A nanobody against a ribosome hibernation promoting factor

The target, a ribosome hibernation promoting factor from Planctomycetota: MAECEGSSLNIIVSGRHLSITDAIKSYAEKKVQKLEKYFDRLIKVQVNLDVESERHRAEMIVSATKGSVLIAEVIDHNIYAAIDRATDKLERQLTRHKEKLHQKRPRRGTPSAGPPEGL

The starting nanobody: QVQLQESGGGLVQAGGSLRLSCAASGSITIDDFVGWYRQAPGKQREFVAISVGEDPSYAGSVKGRFTISRDNAKNTVYLQMNSLEPEDTAVYYCNVLRGLSDYWGQGTQVTVSA

Computed backbone of the complex, before any changes:
Amino acid sequence: MAECEGSSLNIIVSGRHLSITDAIKSYAEKKVQKLEKYFDRLIKVQVNLDVESERHRAEMIVSATKGSVLIAEVIDHNIYAAIDRATDKLERQLTRHKEKLHQKRPRRGTPSAGPPEGL
Amino acid sequence: QVQLQESGGGLVQAGGSLRLSCAASGSITIDDFVGWYRQAPGKQREFVAISVGEDPSYAGSVKGRFTISRDNAKNTVYLQMNSLEPEDTAVYYCNVLRGLSDYWGQGTQVTVSA
Repeated sequence: MAECEGSSLNIIVSGRHLSITDAIKSYAEKKVQKLEKYFDRLIKVQVNLDVESERHRAEMIVSATKGSVLIAEVIDHNIYAAIDRATDKLERQLTRHKEKLHQKRPRRGTPSAGPPEGL
Repeated sequence: QVQLQESGGGLVQAGGSLRLSCAASGSITIDDFVGWYRQAPGKQREFVAISVGEDPSYAGSVKGRFTISRDNAKNTVYLQMNSLEPEDTAVYYCNVLRGLSDYWGQGTQVTVSA
């Protein structure tokens, strides 16, 4: 059998100024995996976590089909809150991106003022 | 399917205390992430506290004043709120993350008067 490495979903969680605990990793993975249930065009999600003093940063870089890249970044006083808010931003961007892919004219992955605010 | 019901909200003077309860209709296990969120009028819902495994984690604005706890045998989550400030006024929501599913309660109003 040929070697099989890498994850089936390609979710990578990295920390800069903190040790990634099993709880933080599991939480980030669960939040990001929920995006896959709604948007099956995802290839990879890189979750970059950084804690510097009271600033907890969560950056999520999503690679989707056709070379699309979506980025959300949040700074909060709590890492779980930052992860929550970053995934919320991505969900809105992905929803808008998916709607545009079902139309004739693709657009940049700019968040829309419409659907996310109505939720 | 898990249904959540919050209780214990109300009107309290600044400096006072309230204890919120969240009763779950189904089992809550150690593998569930349980938390509290709040939403003030005209604002986005914000994180308050989470119980992760056996360790709690808190928003900076409530750390030292609020305590999350849970009793899995009774399928209940608690939020003890001490030293309340007018800025804590919001609808408080209980949340359970199980696997990939989020379950939310209907919320309970907390109003802190000066």

The site combines a helical stretch of the target (A23, S26, Y27, K30, K31, Q33, K34), further helical residues (Y80, A81, D84) and a strand (D76, H77, N78). Numbering is sequential along each chain, with no antibody scheme. The nanobody's F33, I50, V52 and L97 gather around the target's A23, Y27, K30 and Y80, while its L100 and D102 meet the lysine-rich part of the helix. Binder S57 and the backbone of Y58 hydrogen-bond to target N78. From the framework, Y37 hydrogen-bonds to target Y27 and D84, and F47 rests against N78, Y80 and A81.

Nothing here was measured: every structure and every effect on binding is a model's prediction. Each step mutates the nanobody and is compared with the parent, the best design up to that point.

We begin in CDR3. When L97->H and L100->T are introduced, the predicted complex is far weaker. In the parent, L97 lies against target Y27 and K30, and L100 against K30, Q33 and K34; the variant cannot be placed reliably. Lysine offers a long hydrocarbon stem as well as a charge, so two more polar residues may cover it poorly, though we cannot separate their effects.

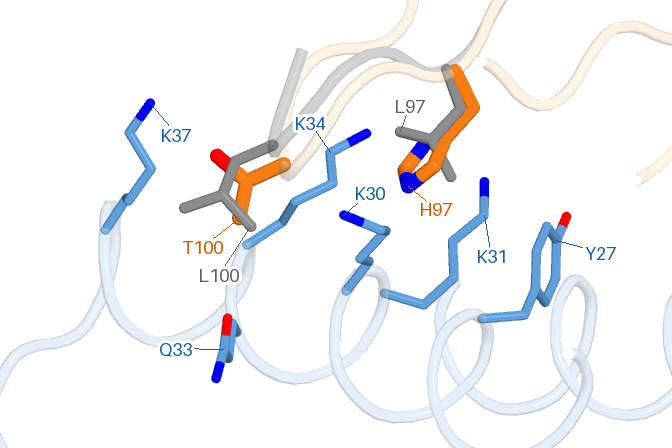
L97->H and L100->T on the parent's pose near target Y27, K30, Q33 and K34, with old side chains gray, new ones orange and target residues blue. The close-ups each come from a single predicted structure, whose polar contacts are dashed; only those that persist from model to model count as bonds in the text.

Computationally, the binder carrying F33->V in CDR1 compares very unfavorably with the parent. The phenylalanine ring sits against target Y27 and K30, and with valine no convincing complex emerges. Valine is still hydrophobic but much shorter, which suggests that this position needs the reach and flat face of the ring. The starting design remains the parent.

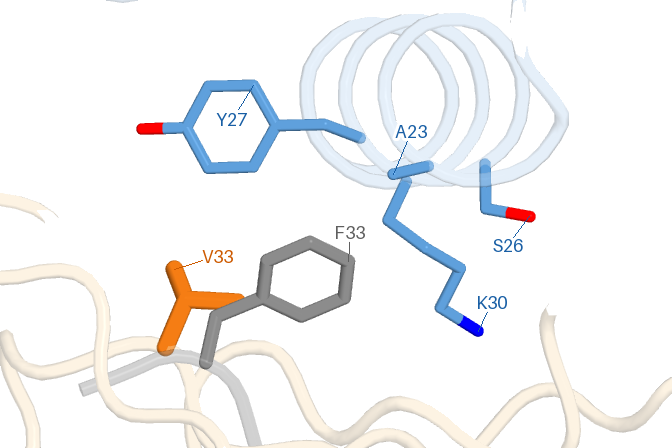
F33->V beside target A23, S26, Y27 and K30.

The sequence containing F33->W, Y58->W and D102->R is predicted to bind far more loosely. Its docking is too uncertain to show what becomes of F33's contacts or of the CDR2 backbone bond from Y58 to target N78. D102 forms salt bridges with target K31 and K34, so arginine would replace attraction with repulsion. That is a plausible cause, but the tryptophans may also contribute.

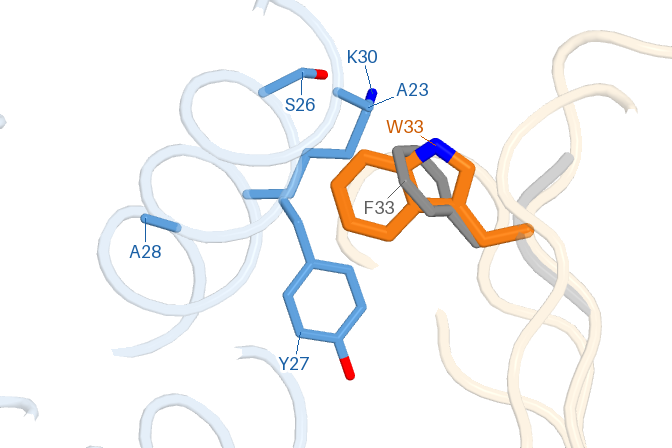
F33->W on the parent's pose, with target A23, S26, Y27 and K30.

With L100->I in place, the target is predicted to be engaged better than by the parent. Leucine touches target K30, Q33 and K34; isoleucine keeps K30 and Q33 and reaches K37 in place of K34. The two are equally large and nonpolar, so the gain probably comes from shape, with the branch nearer the backbone fitting this helix better. L100->I is carried forward.

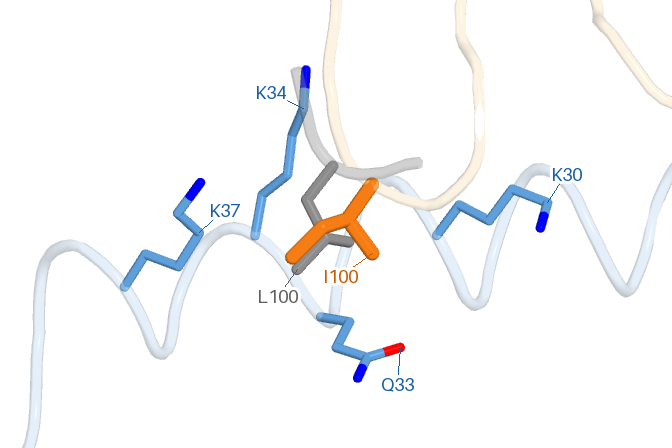
L100->I beside target K30, Q33, K34 and K37.

When Y58->F and D102->I are introduced, the modelled complex is much weaker, and its geometry is unresolved. Position 58 bonds to target N78 through its backbone, which phenylalanine could in principle still do. Isoleucine, however, cannot replace the carboxylate that pairs with target K31 and K34. Lost salt bridges are the likelier explanation, although the mutations are not tested apart.

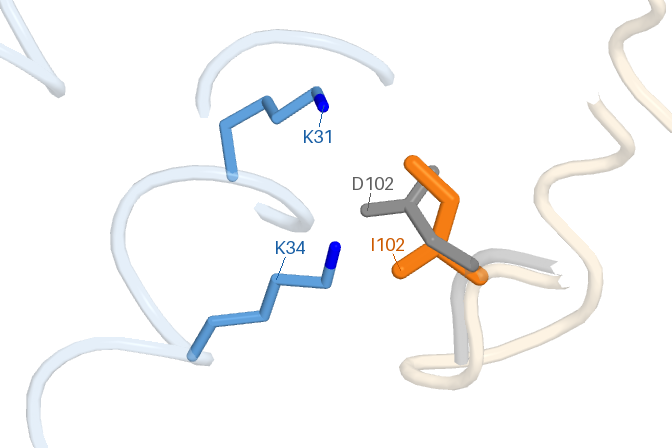
D102->I on the parent's pose, next to target K31 and K34.

The binder carrying I30->S and F33->Y in CDR1, with S57->N in CDR2, compares very poorly with the parent in the calculation. The nanobody shifts on the target. In this parent F33 nestles among target A23, S26, Y27, K30 and Y80, and S57 bonds to N78 and touches Y80; neither replacement holds a lasting contact. Binder Y37 also loses its hydrogen bond to target Y27. Position 30 stays clear of the target throughout, so suspicion falls mainly on the other two.

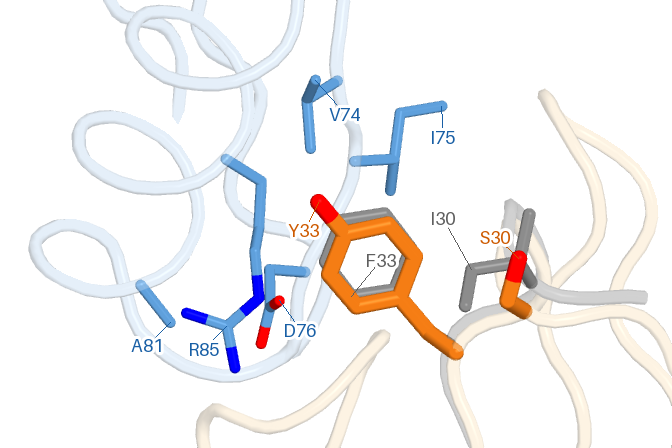
F33->Y and I30->S, with the old binder laid onto the new pose, and target V74, I75, D76, A81 and R85.

The sequence containing I100->D is expected to bind more loosely. Where isoleucine meets target K30, Q33 and K37, aspartate touches Q33 and K34 and makes a backbone hydrogen bond to K37. Elsewhere, binder V52 picks up target Y80 and L97 picks up K31, without rescuing the design. An acid among lysines looks attractive, yet it forms no salt bridge here and gives up K30. I infer that nonpolar cover matters more at this position than charge.

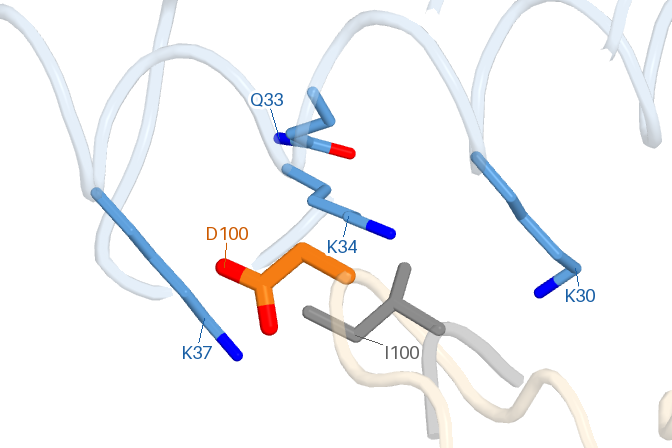
I100->D among target K30, Q33, K34 and K37.

With L97->W in place, predicted engagement of the target is far worse than the parent's. Leucine fits against target Y27 and K30, whereas the tryptophan variant finds no dependable binding mode. An indole might be expected to stack with tyrosine, but the space seems to require leucine's particular shape, and extra hydrophobic bulk is no substitute.

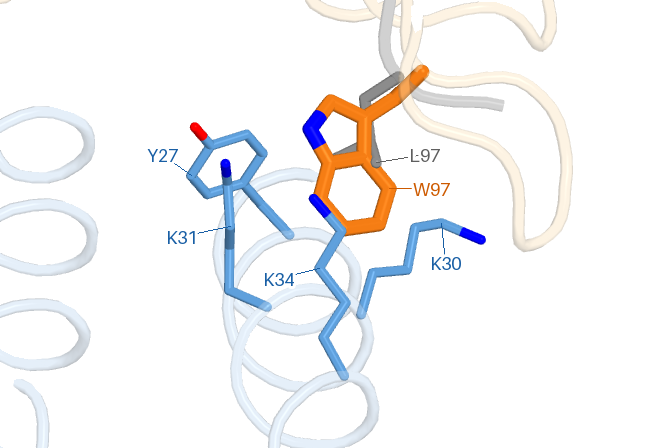
L97->W on the parent's pose, near target Y27, K30, K31 and K34.

When F33->Y, L97->Y and G99->L are introduced, the computed complex is far weaker. Both tyrosines replace residues that meet target Y27 and K30, and the leucine adds a side chain where CDR3 only grazes K30. Crowding around that lysine is a reasonable guess, but without a trustworthy structure we cannot assign the loss.

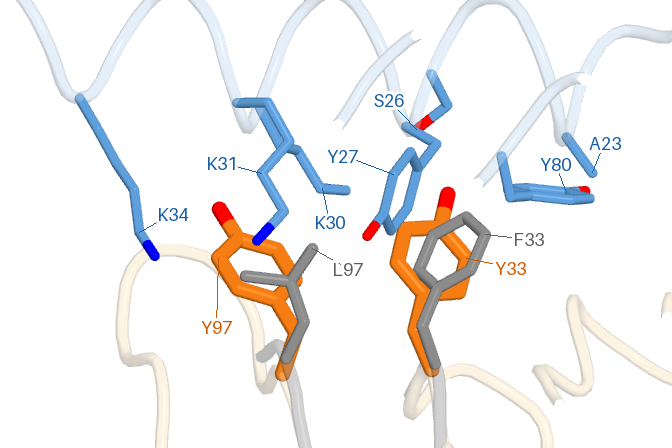
F33->Y and L97->Y on the parent's pose, with target A23, Y27, K30 and Y80 among the surrounding residues.

Computationally, the binder carrying T29->S and F33->Y falls far below the parent. It settles into no clear complex. T29 in CDR1 has no regular contact with the target, while F33 is enclosed by target A23, S26, Y27, K30 and Y80. The added hydroxyl may lack room or a hydrogen-bond partner there, though T29->S could share the blame.

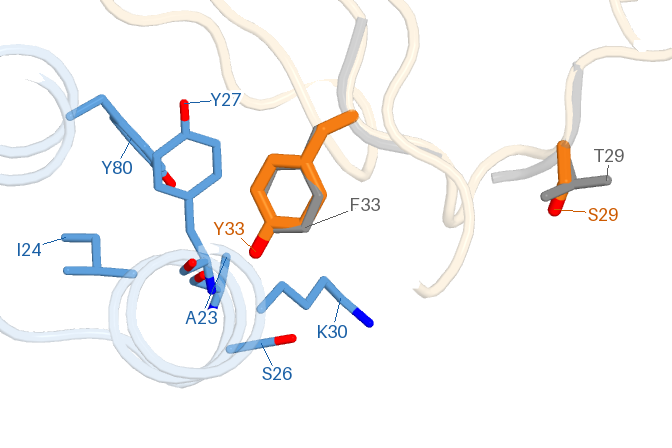
F33->Y and T29->S on the parent's pose, near target A23, S26, Y27, K30 and Y80.

The sequence containing T29->S and V34->A in CDR1, with P56->K in CDR2, is predicted to bind more tightly. None of these positions keeps up a contact with the target, before or after, although binder L97 gains one with target K31. The contacts do little to explain the gain; the loops may simply settle differently. All three mutations pass into the new parent. Since serine is tolerated at 29 here, F33->Y becomes the stronger suspect in the previous step.

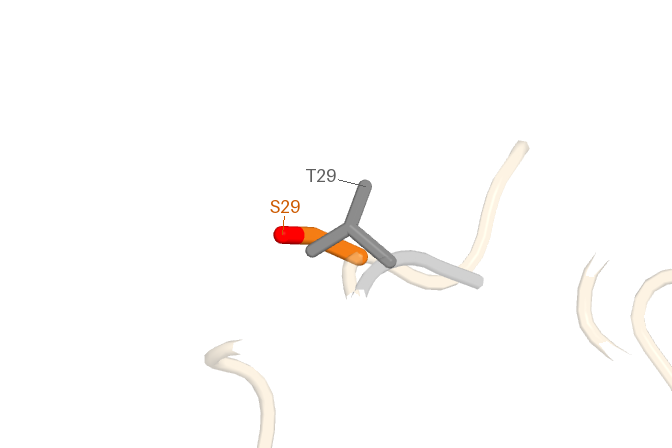
T29->S, with no target residue near enough to be drawn.

With S57->H and I100->E in place, the target is engaged far worse in the model. The parent's small serine bonds to target N78 beside Y80, and its I100 now lies along K30, Q33 and K34. The variant has no reliable placement. Histidine may be too large for the serine's niche, and glutamate may repeat the drawback of aspartate at 100.

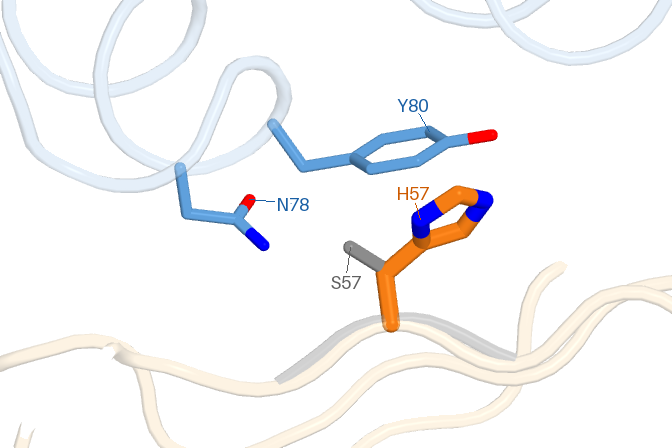
S57->H on the parent's pose, beside target N78 and Y80.

When I50->M, S57->T and L97->I are introduced, the predicted complex is much weaker. These look conservative, yet the way the variant docks is left uncertain. In the parent, CDR2's I50 touches target Y27 and Y80, S57 meets N78 and Y80, and L97 meets Y27, K30 and K31. Each mutation changes branching against the target's aromatic rings, and any of them could spoil a close fit.

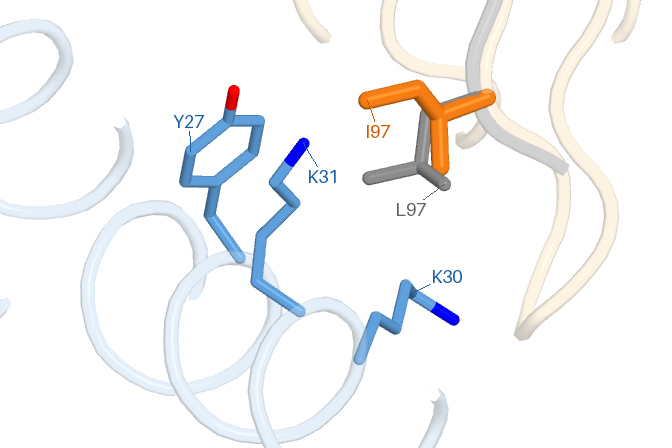
L97->I on the parent's pose, with target Y27, K30 and K31.

The binder carrying Y58->V, L97->D and I100->T is computed to be far inferior to the parent. No credible complex shows whether the backbone bond from 58 to target N78 survives. Aspartate and threonine strip away much of the nonpolar surface that CDR3 lays over target Y27 and the lysine stems, which probably hurts, though the valine cannot be cleared.

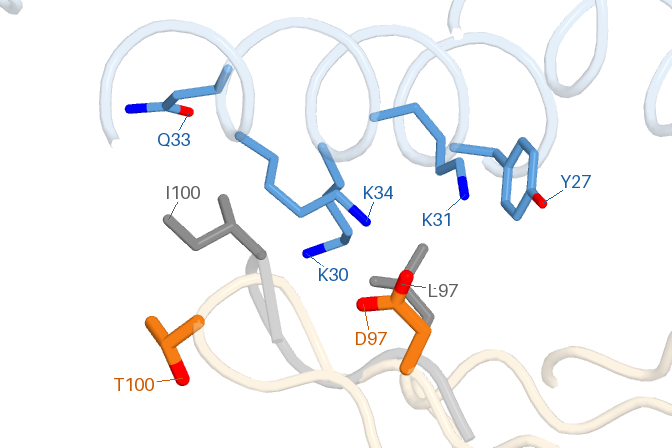
L97->D and I100->T on the parent's pose, near target Y27, K30, K31, Q33 and K34.

The sequence containing L97->I and G99->S is expected to bind far more loosely. Leucine spans target Y27, K30 and K31, but isoleucine retains only Y27. Serine brushes K30 just as glycine does, and binder I100 loses its hold on K30. CDR3 thus lets go of much of the lysine surface. Either the altered branching or the loss of glycine's flexibility could be responsible.

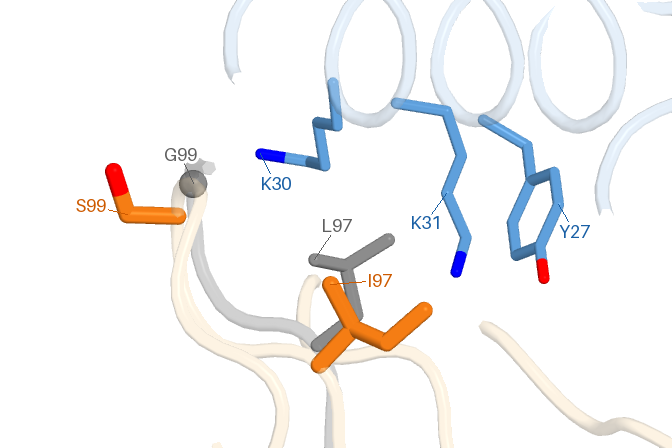
L97->I and G99->S beside target Y27, K30 and K31.

With F33->W alone in place, predicted engagement is far worse than the parent's. Phenylalanine's fit among target A23, S26, Y27, K30 and Y80 gives way to an ill-defined complex. This mutation would therefore plausibly have sufficed to sink the earlier variant containing it. With the smaller valine also failing, the pocket appears closely matched to a phenyl ring.

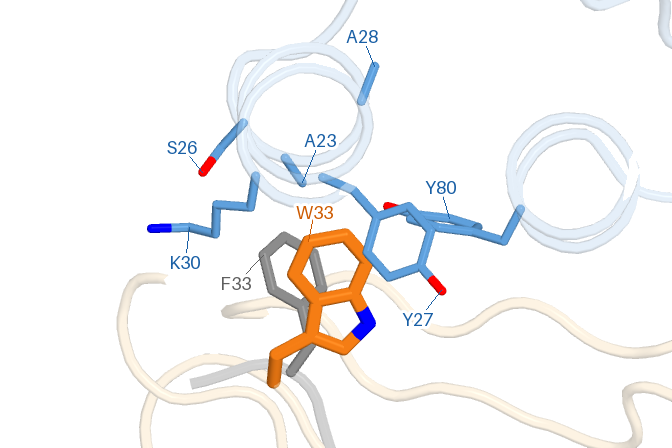
F33->W on the parent's pose, among target A23, S26, Y27, K30 and Y80.

When A59->L in CDR2 and S101->T in CDR3 are introduced, the modelled complex is tighter. Alanine only skims target N78, whereas leucine rests against H77. Next door, framework G60 gains a backbone-to-backbone hydrogen bond with H77, and binder D55 comes against target A23. Meanwhile L97 lets go of target K31 and I100 of Q33. Position 101 stays off the target with either residue. A firmer grip on the strand is the natural reading, but the leucine is not tested alone. Both mutations are kept.

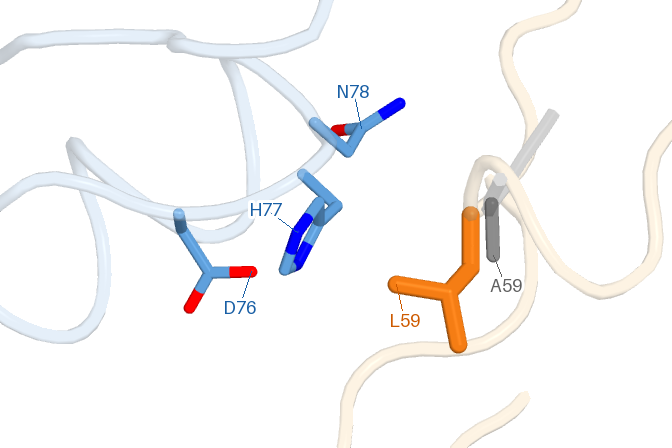
A59->L beside target D76, H77 and N78.

That last variant is the best overall, and is predicted to bind far better than the start. It carries T29->S, V34->A, P56->K, A59->L, L100->I and S101->T.

Its sequence: QVQLQESGGGLVQAGGSLRLSCAASGSISIDDFAGWYRQAPGKQREFVAISVGEDKSYLGSVKGRFTISRDNAKNTVYLQMNSLEPEDTAVYYCNVLRGITDYWGQGTQVTVSA

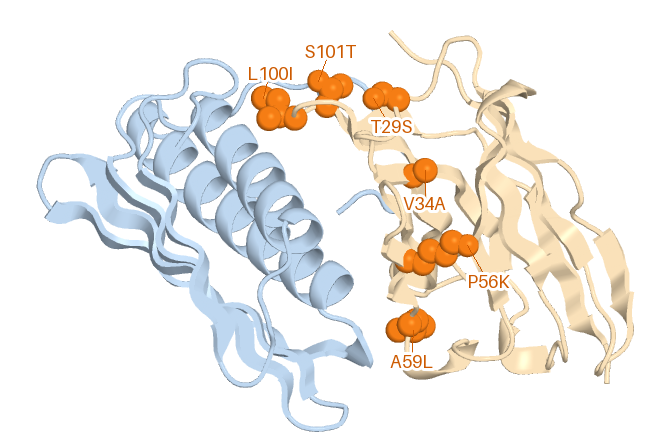
The whole final complex, with the target pale blue, the nanobody pale orange and side chains that differ from the start as orange spheres.

What the predictions favor against this target is a closely fitted nonpolar center around its Y27, K30 and Y80. The binder does best with phenylalanine at 33 and leucine at 97. Valine or tryptophan at 33 and tryptophan at 97 each fail alone, and every combination that changes either position also fares badly. Binder Y37, F47, I50 and V52 complete this surface, with Y37 bonding to target Y27 and D84, though of these only I50 was varied, and never alone.

Along the target's lysines, the predictions favor a division of labor: isoleucine at binder position 100 to cover the stem of K30, and aspartate at 102 to pair with K31 and K34. An acid at 100 is best avoided, and so, on evidence from combined mutations, is a nonpolar or positive residue at 102. At the target's strand, they favor a small hydrogen-bonding serine at binder position 57, backbone bonds from 58 and 60 to N78 and H77, and probably a leucine at 59 against H77. The room for predicted improvement lies at the rim and in nearby loop residues, with the center left intact.